What a Nanobody Meets on the Surface of a PgbA-like Protein

What does a binder do with a lone positive charge beside a greasy patch? That is the puzzle set by one lysine on a helix of our target, a plasminogen-binding protein PgbA N-terminal domain-containing protein from a hydrothermal vent metagenome. The sequence shown may be only one domain of it.

The target reads: MRNILFISLLSYFFTSSLMAGFYPSSQTSEVKSFNGNKITLTKPFSHKGMSGIVIHNFGSELQGISNYIIYEGGHNAITVGFEPIVHQELPAVKPKVRVKDKIIGGYLYNNILLLAPDADTYKKITSSAQKNWIHPDLYAMFLSKIGNQIPTKFNLLKFASEYQVGLIYIVEKGKGVLYDPISARYISSTKLSGLPSKGQFPFYMRLGKIDSGWFSRDAKGTYYNTVGNLR

The binder is a nanobody, a single antibody domain that makes contact mainly through three loops, CDR1 to CDR3. It begins as: EVQLVESGGGLVQTGGSLRLSCTASGSISSFNLMGWYRQVPGTQYELVAGILSDGTAGYEDSVKGRFTISRDNAKNTLYLQMNSLKPEDTGMYYCAGQGLYGSEMSWGQGTQVTVSS

Predicted complex (target, then binder):
């Protein structure tokens, strides 16, 4: 057996620990115990309100998601009482959580929708961190498809479910916040400077207006009030 | 990485028609959103017409009823049929798409459309 593998693993762990900050990374833990919808984790996660998945092993290489969870701080999590996606062809009953099941917190947190007031803010934020940035044009087209014109917690959840989005980065007055659409929690915050006093309604996009169909009414508002009302 | 190449631009008189094509180097099913964007020099990019992965199309108000976006999956090609062209439609037209799982936008090199009065 060669000692080179152990050195490589050690270097990787040290590098990972130095990257803590505003953006939580994907993190692993295990089910230590459970009681009803409450789960005790073997390891805590970095940010209260993070969502995650419980992974079931069905055999040697077969794995599947048994539950979604919300991290409550310390070693505590709860199972989500709803399914983000409802499938007519799939039974509602899922296998129960088991001790030693793997848990992945923030499993889609590299996939981020950014709601920004203008193009300059969008460019500045997306240039400052390497993420899979989902452009707001896609969200605008999705809103048009479902007959909506402004962000809501409900349509953000539906968008995230359809396009595999883990976080919504929202520019508020003087700050950026990370919103987890599965947990409906604001999990992280950072101070921002140089923000415009006004922004594009309902958010920065390269589409002039979100068309919500034949019976829609034109929504009106301002960028900062629109994103502020999500709270 | 999927590469996008536009064609079909040119000079046309007011009231005329053009058909833009965007040929992809790979499957266009790899995009959650494909669209035609245009820019007049010194202005912001504008999404003129978009198409979602399920085929749902959307249009900017100024082109609605005149432009039609469509795709041919067998040819990995996106189209923009532009009818009743106006001088205001003059600009550089780009094919672009947002990939699966939030990959960065892929952009073509653009094709010029000039509508003369």
């Amino acid at each position: 057996m060669r000692n080179i593998l152990f050195i490589s693993l050690l270097s990787y762990f040290f590098t990972s620990s130095l990257m803590a900050g505003f953006y939580p990374s994907s993190q692993t833990s295990e089910v230590k115990s459970f009681n009803g919808n409450k789960i005790t984790l073997t390891k805590p996660f970095s940010h209260k309100g993070m969502s995650g998945i419980v992974i079931h092993n069905f055999g040697s290489e077969l794995q599947g998601i048994s539950n979604y969870i919300i991290y409550e701080g310390g070693h505590n999590a709860i199972t989500v009482g709803f399914e983000p996606i409802v499938h007519q062809e799939l039974p509602a009953v899922k296998p129960k959580v088991r001790v030693k099941d793997k848990i992945i917190g923030g499993y889609l947190y590299n996939n981020i929708l950014l709601l920004a007031p203008d193009a300059d803010t969008y460019k500045k934020i997306t240039s400052s961190a390497q993420k899979n940035w989902i452009h707001p044009d896609l969200y605008a087209m999705f809103l048009s498809k479902i007959g909506n014109q402004i962000p809501t917690k409900f349509n953000l959840l539906k968008f995230a479910s359809e396009y595999q989005v883990g976080l919504i980065y929202i520019v508020e007055k003087g700050k950026g916040v990370l919103y987890d659409p599965i947990s409906a929690r604001y999990i992280s915050s950072t101070k921002l400077s140089g923000l415009p006093s006004k922004g594009q309604f309902p958010f920065y996009m390269r589409l002039g207006k979100i068309d919500s169909g034949w019976f829609s009414r034109d929504a009106k508002g301002t960028y900062y009030n629109t994103v502020g009302n999500l709270r | 990485e999927v590469q996008l190449v536009e064609s079909g631009g040119g000079l046309v008189q007011t009231g005329g028609s053009l058909r833009l094509s965007c040929t992809a180097s790979g499957s266009i099913s790899s995009f959650n959103l494909m669209g035609w964007y245009r820019q007049v020099p010194g202005t912001q990019y504008e999404l003129v017409a978009g198409i979602l992965s399920d085929g749902t199309a959307g249009y900017e108000d100024s082109v609605k009823g005149r432009f039609t976006i469509s795709r041919d999956n067998a040819k990995n090609t996106l189209y923009l049929q532009m009818n009743s062209l106006k001088p205001e439609d003059t600009g550089m037209y780009y094919c672009a798409g947002q990939g699966l799982y939030g990959s960065e936008m892929s952009w073509g090199q653009g094709t010029q459309v000039t509508v003369s009065s």

Residues are numbered sequentially along each chain as shown. The lysine is K145 of the target, and near it on the target lie M141, L138 and Y163. In the starting design, the binder's D54 forms a salt bridge with K145, while its L52 rests against M141 and K145. The binder's CDR3 reaches a target loop running from K131 to H135. All structures and all verdicts on binding here are computed; nothing has been measured. At each step, mutations are made to the best design so far, which we call the reference.

Take three mutations together: N32->S, L33->I and L52->D. In the binder, N32 touches the target's L138 and Y163, L33 touches D137 and L138, and L52 covers M141 and K145. Is this set likely to strengthen binding? No, it probably weakens it, and by a large margin, so the reference stays. The model finds no trustworthy placement for the variant, leaving no new contacts to read. One plausible cause is L52->D, which puts a charge where a greasy side chain met M141, but the three are not separated.

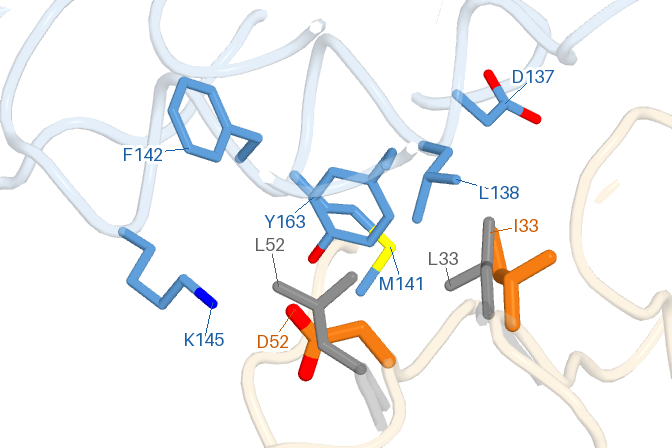
The binder's L52->D and L33->I, old side chains in gray and new ones in orange, near the target's D137, L138, M141, F142, K145 and Y163 in blue. The close-ups each come from a single predicted structure, whose polar contacts are dashed; the text follows the consensus of the predictions, so the two can differ.

Now look at CDR3. The side chain of the binder's Q98 hydrogen-bonds to the backbone of the target's H135, and Y101 uses its own backbone to bond N132 while its ring lies against Q164. Suppose Q98->F and Y101->R were present. Would this binder become a poorer binder of the target? No, a better one, according to the prediction, and both mutations enter the reference. F98 now lies against H135, R101 only grazes N111 and N132, and the binder's Y37 gains a hydrogen bond to R206. An aromatic ring beside the histidine may be what helps, though the pair arrived together.

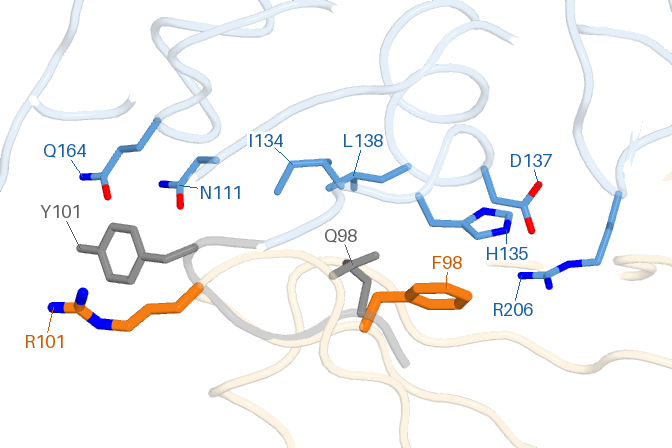
The binder's Q98->F and Y101->R, near the target's N111, I134, H135, D137, L138, Q164 and R206.

The binder's G58, in CDR2, has only a faint contact with the target's M141. Is the G58->A variant worse at binding the target than the reference? No, it is predicted to be better, and A58 is carried forward. The alanine now sits firmly against M141, although Y37 loses its hydrogen bond to R206. Since this mutation stands alone, the gain belongs to it. The likely reason is size: one small nonpolar methyl group gives the methionine something to touch.

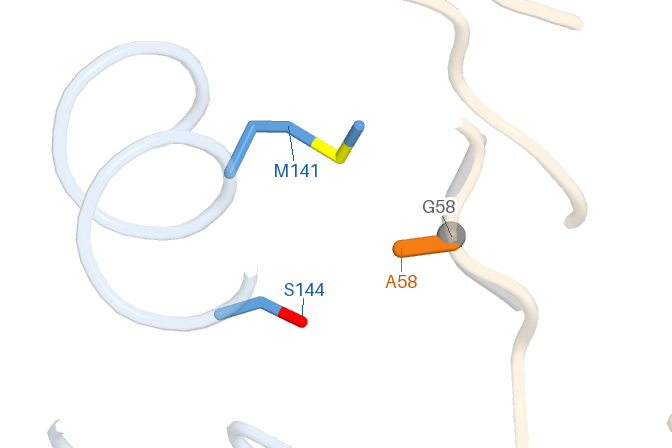
The binder's G58->A, near the target's M141 and S144.

Should we order a variant carrying T56->D, S103->I and E104->Q? In the reference, the binder's T56 touches the target's K145, S103 hydrogen-bonds to N132, and E104 leans on H135 and forms a salt bridge with R206. Does the variant bind better or worse? Worse; predicted binding drops sharply, and the reference is unchanged. No dependable pose emerges, so the new contacts are unknown. Isoleucine's side chain cannot hydrogen-bond as S103 does, which may contribute, but the step cannot say which mutation does the harm.

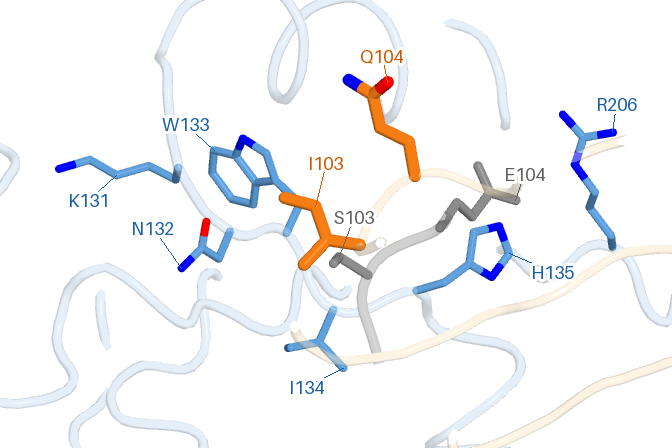
The binder's S103->I and E104->Q, near the target's K131, N132, W133, I134, H135 and R206.

Is the combination L33->F, D54->N and S103->G likely to strengthen binding? The binder's L33 now touches the target's D137, L138 and M141, D54 holds K145 through a salt bridge, and S103 bonds N132. No, it probably weakens it, again by a lot, and the reference stands. The variant's position on the target cannot be predicted reliably. Asparagine is neutral, so it cannot keep the salt bridge to K145; that is a reasonable suspect, not an isolated one.

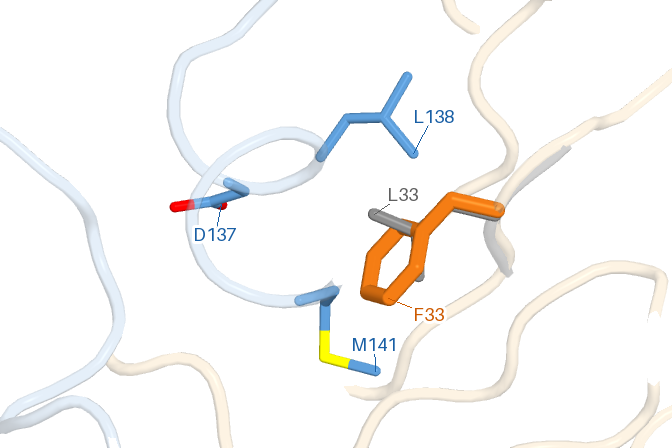
The binder's L33->F, with the variant laid onto the earlier design's pose, near the target's D137, L138 and M141.

What if only one residue changes? The binder's L52 lies over the target's M141 and K145. Suppose L52->G were present. Would this binder become a poorer binder of the target? Yes, a much poorer one by prediction, so L52 remains. Here too the model cannot settle on a pose. But the mutation is alone, so the loss is its own. Glycine has no side chain, and the greasy cover over M141 presumably goes with it.

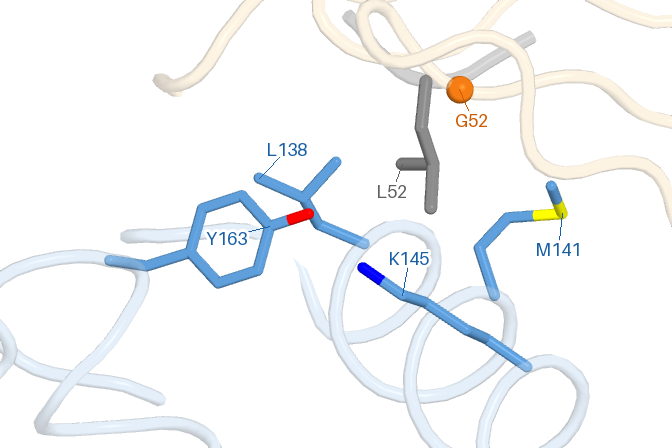
The binder's L52->G, near the target's L138, M141, K145 and Y163.

Next come L33->F and G102->R. The binder's L33 touches the target's D137, L138 and M141, and G102 shares a backbone-to-backbone hydrogen bond with H135. Is this variant worse at binding the target than the reference? Yes, it is predicted to be far worse, and neither mutation is kept. F33 still meets D137 and M141 but not L138, and R102 merely brushes W133. Yet F98 gains I134 and L138, and the binder's M105 gains H135. Phenylalanine may simply be too bulky at position 33, but these contacts do not account for so large a loss.

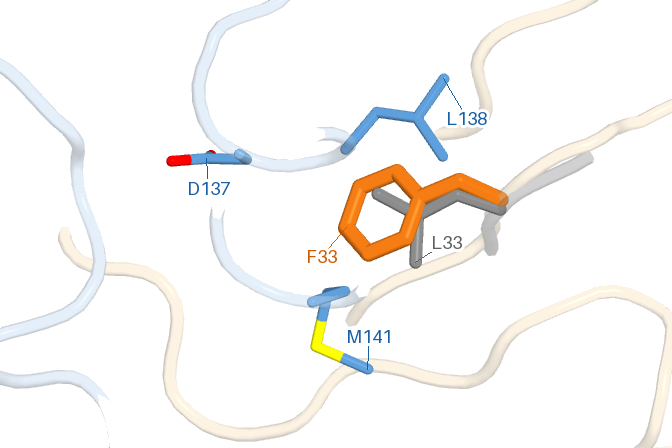
The binder's L33->F, near the target's D137, L138 and M141.

Would G102->T with S103->Q be worth ordering? The starting contacts are the binder's G102 backbone bond with the target's H135 and the S103 hydrogen bond to N132. Better or worse? Worse; binding is predicted to drop, and the reference holds. T102 has no lasting contact with the target. Q103, however, keeps the bond to N132 and adds surface against it, and F98 picks up I134 and L138, while L33 lets go of M141. With gains and losses mixed, the contacts do not explain the result.

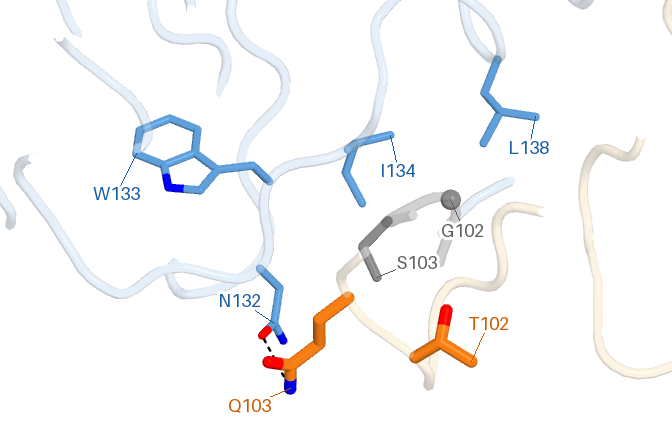
The binder's G102->T and S103->Q, near the target's N132, W133, I134 and L138.

Is the pair N32->A and T56->W likely to strengthen binding? The binder's N32 sits against the target's Y163, and T56 against K145. Yes, likely, and both mutations join the reference. A32 touches L138 as well as Y163, and W56 covers S144 along with K145. The larger aromatic side chain at 56 offers more surface, a probable help, though the share owed to each mutation is unknown.

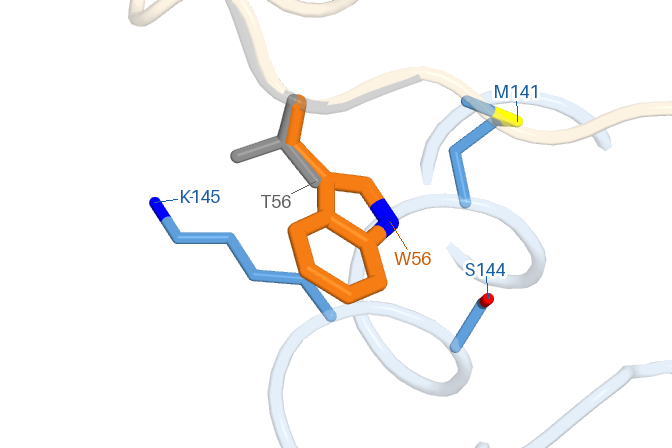
The binder's T56->W, near the target's M141, S144 and K145.

The binder's A57 has a slight contact with the target's M141. Suppose A57->T were present. Would this binder become a poorer binder of the target? No, about as good as before, the model suggests, and the reference keeps A57. T57 meets M141 just as lightly, while R101 now rests against N111. A residue with so little contact probably has little to lose or gain.

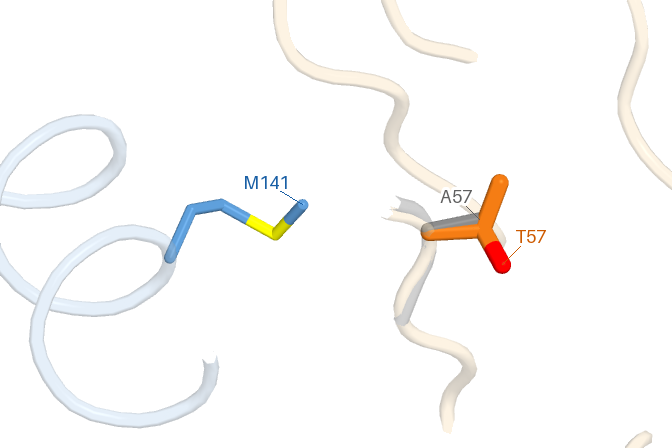
The binder's A57->T, near the target's M141.

Return to the alanine at 58, which touches the target's M141. Is the A58->P variant worse at binding the target than the reference? Yes, it is predicted to be far worse, so A58 stays. The variant yields no pose worth trusting. Proline is larger and more rigid than alanine, which may be what this position cannot accept.

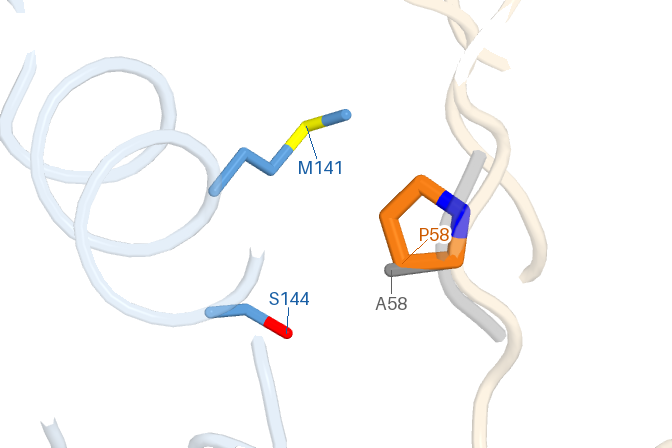
The binder's A58->P, near the target's M141 and S144.

Consider ordering W56->Y, G99->I and G102->Q together. The binder's W56 covers the target's S144 and K145, G99 has no steady contact, and G102 only skims W133, I134 and H135. Better or worse? Better; binding is predicted to improve, and all three become part of the reference. Y56 touches M141, S144 and K145, and hydrogen-bonds to both the backbone and the side chain of S144. I99 still contacts nothing steadily, and Q102 just grazes W133. F98 gains I134 and L138, S103 gains a bond to the backbone of K131, and E104 loses its salt bridge with R206. Tyrosine keeps an aromatic ring and brings a hydroxyl, a likely but unisolated advantage.

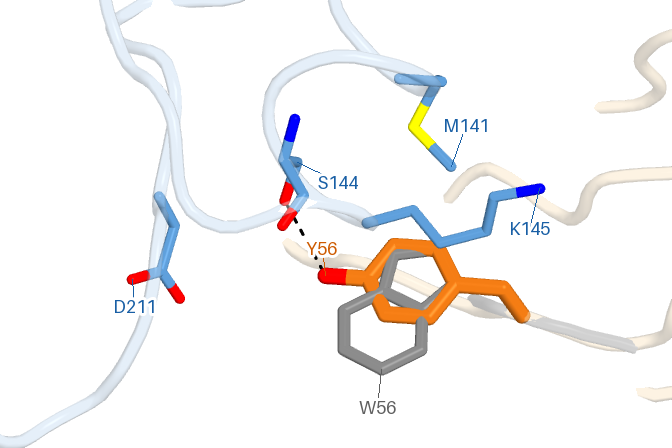
The binder's W56->Y, near the target's M141, S144, K145 and D211.

Is the set L52->G, R101->M and S103->D likely to strengthen binding? The binder's L52 covers the target's M141 and K145, R101 lies against N132, and S103 bonds to the backbones of K131 and W133 and touches the W133 side. No, it probably weakens it, by a wide margin, and the reference stays. G52 scarcely reaches M141, M101 moves to N111 and Q164, and D103 has only weak contacts from Q130 to W133. L47 gains D137 and R206, but Y56 loses M141. The missing leucine side chain is a fair suspect, since L52->G alone is also predicted to be very costly.

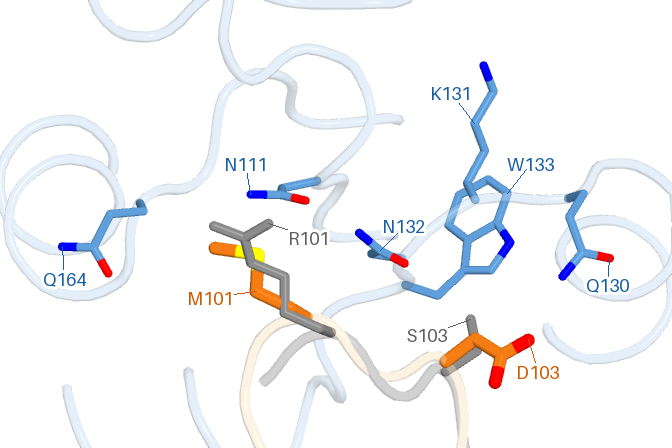
The binder's R101->M and S103->D, near the target's N111, Q130, K131, N132, W133 and Q164.

Suppose Y56->S and R101->F were present. The binder's Y56 touches the target's M141, S144 and K145 and bonds twice to S144; R101 lies against N132. Would this binder become a poorer binder of the target? Yes, a poorer one by prediction, and the reference is unchanged. S56 retains only K145, and F101 turns to N111 and Q164. L47 gains R206, but F98 loses H135 and S103 loses its bonds to K131 and W133. Serine is small and has no ring, which probably matters, though R101->F may share the blame.

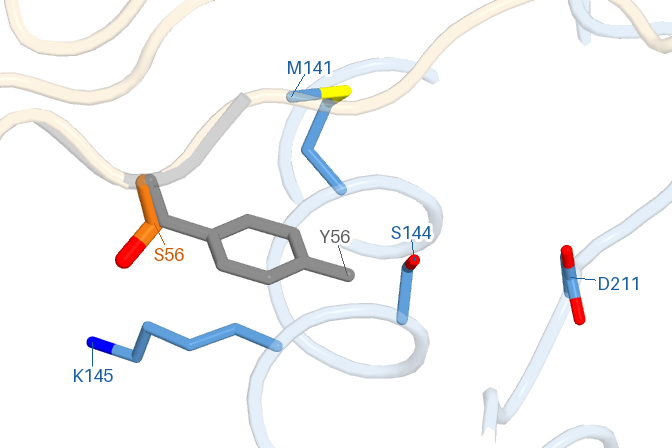
The binder's Y56->S, near the target's M141, S144, K145 and D211.

The binder's I51 makes a light contact with the target's M141. Is the I51->L variant worse at binding the target than the reference? No, it is predicted to be equivalent, and I51 stays. L51 meets M141 just as lightly, and the two side chains are alike in size and greasiness.

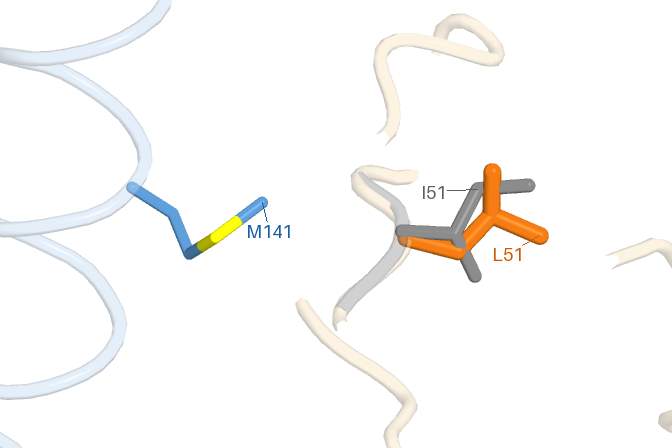
The binder's I51->L, near the target's M141.

So which design is the overall best? It is the reference with A32, Y56, A58, F98, I99, R101 and Q102, predicted to bind far better than the starting design: EVQLVESGGGLVQTGGSLRLSCTASGSISSFALMGWYRQVPGTQYELVAGILSDGYAAYEDSVKGRFTISRDNAKNTLYLQMNSLKPEDTGMYYCAGFILRQSEMSWGQGTQVTVSS

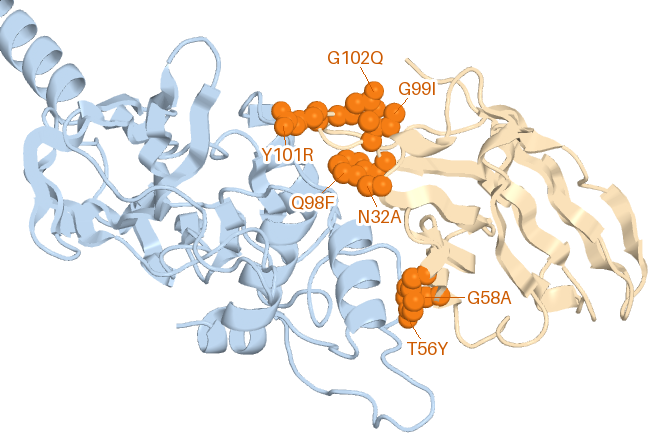
The whole final complex, target in pale blue and binder in pale orange, with the side chains that differ from the start as orange spheres.

What, then, does this target want from a binder? Around the target's M141, the predictions favor a greasy side chain at binder position 52, where leucine works and glycine alone is very costly, and a small nonpolar one at 58, where alanine beats both glycine and proline. Over S144 and K145, they favor an aromatic residue at 56, with tyrosine the best seen, though always changed in company. For K145's charge, keeping the acidic D54 is prudent; its neutral replacement was tried only within a losing set. Leucine at 33 also looks worth keeping against D137 and L138, since isoleucine and phenylalanine appear only in losing combinations.

On the CDR3 side, an aromatic residue at 98 suits H135, I134 and L138, and a small hydroxyl side chain at 103 suits the loop from K131 to W133. Every replacement of S103 belongs to a losing set, so avoiding them is sensible but not proven. Positions 32, 99, 101 and 102 remain open, because their mutations never stand alone. Positions 51 and 57 tolerate the modest changes tried and seem to offer little. Above all, the predictions warn against stripping away the side chain at 52 or forcing proline into 58.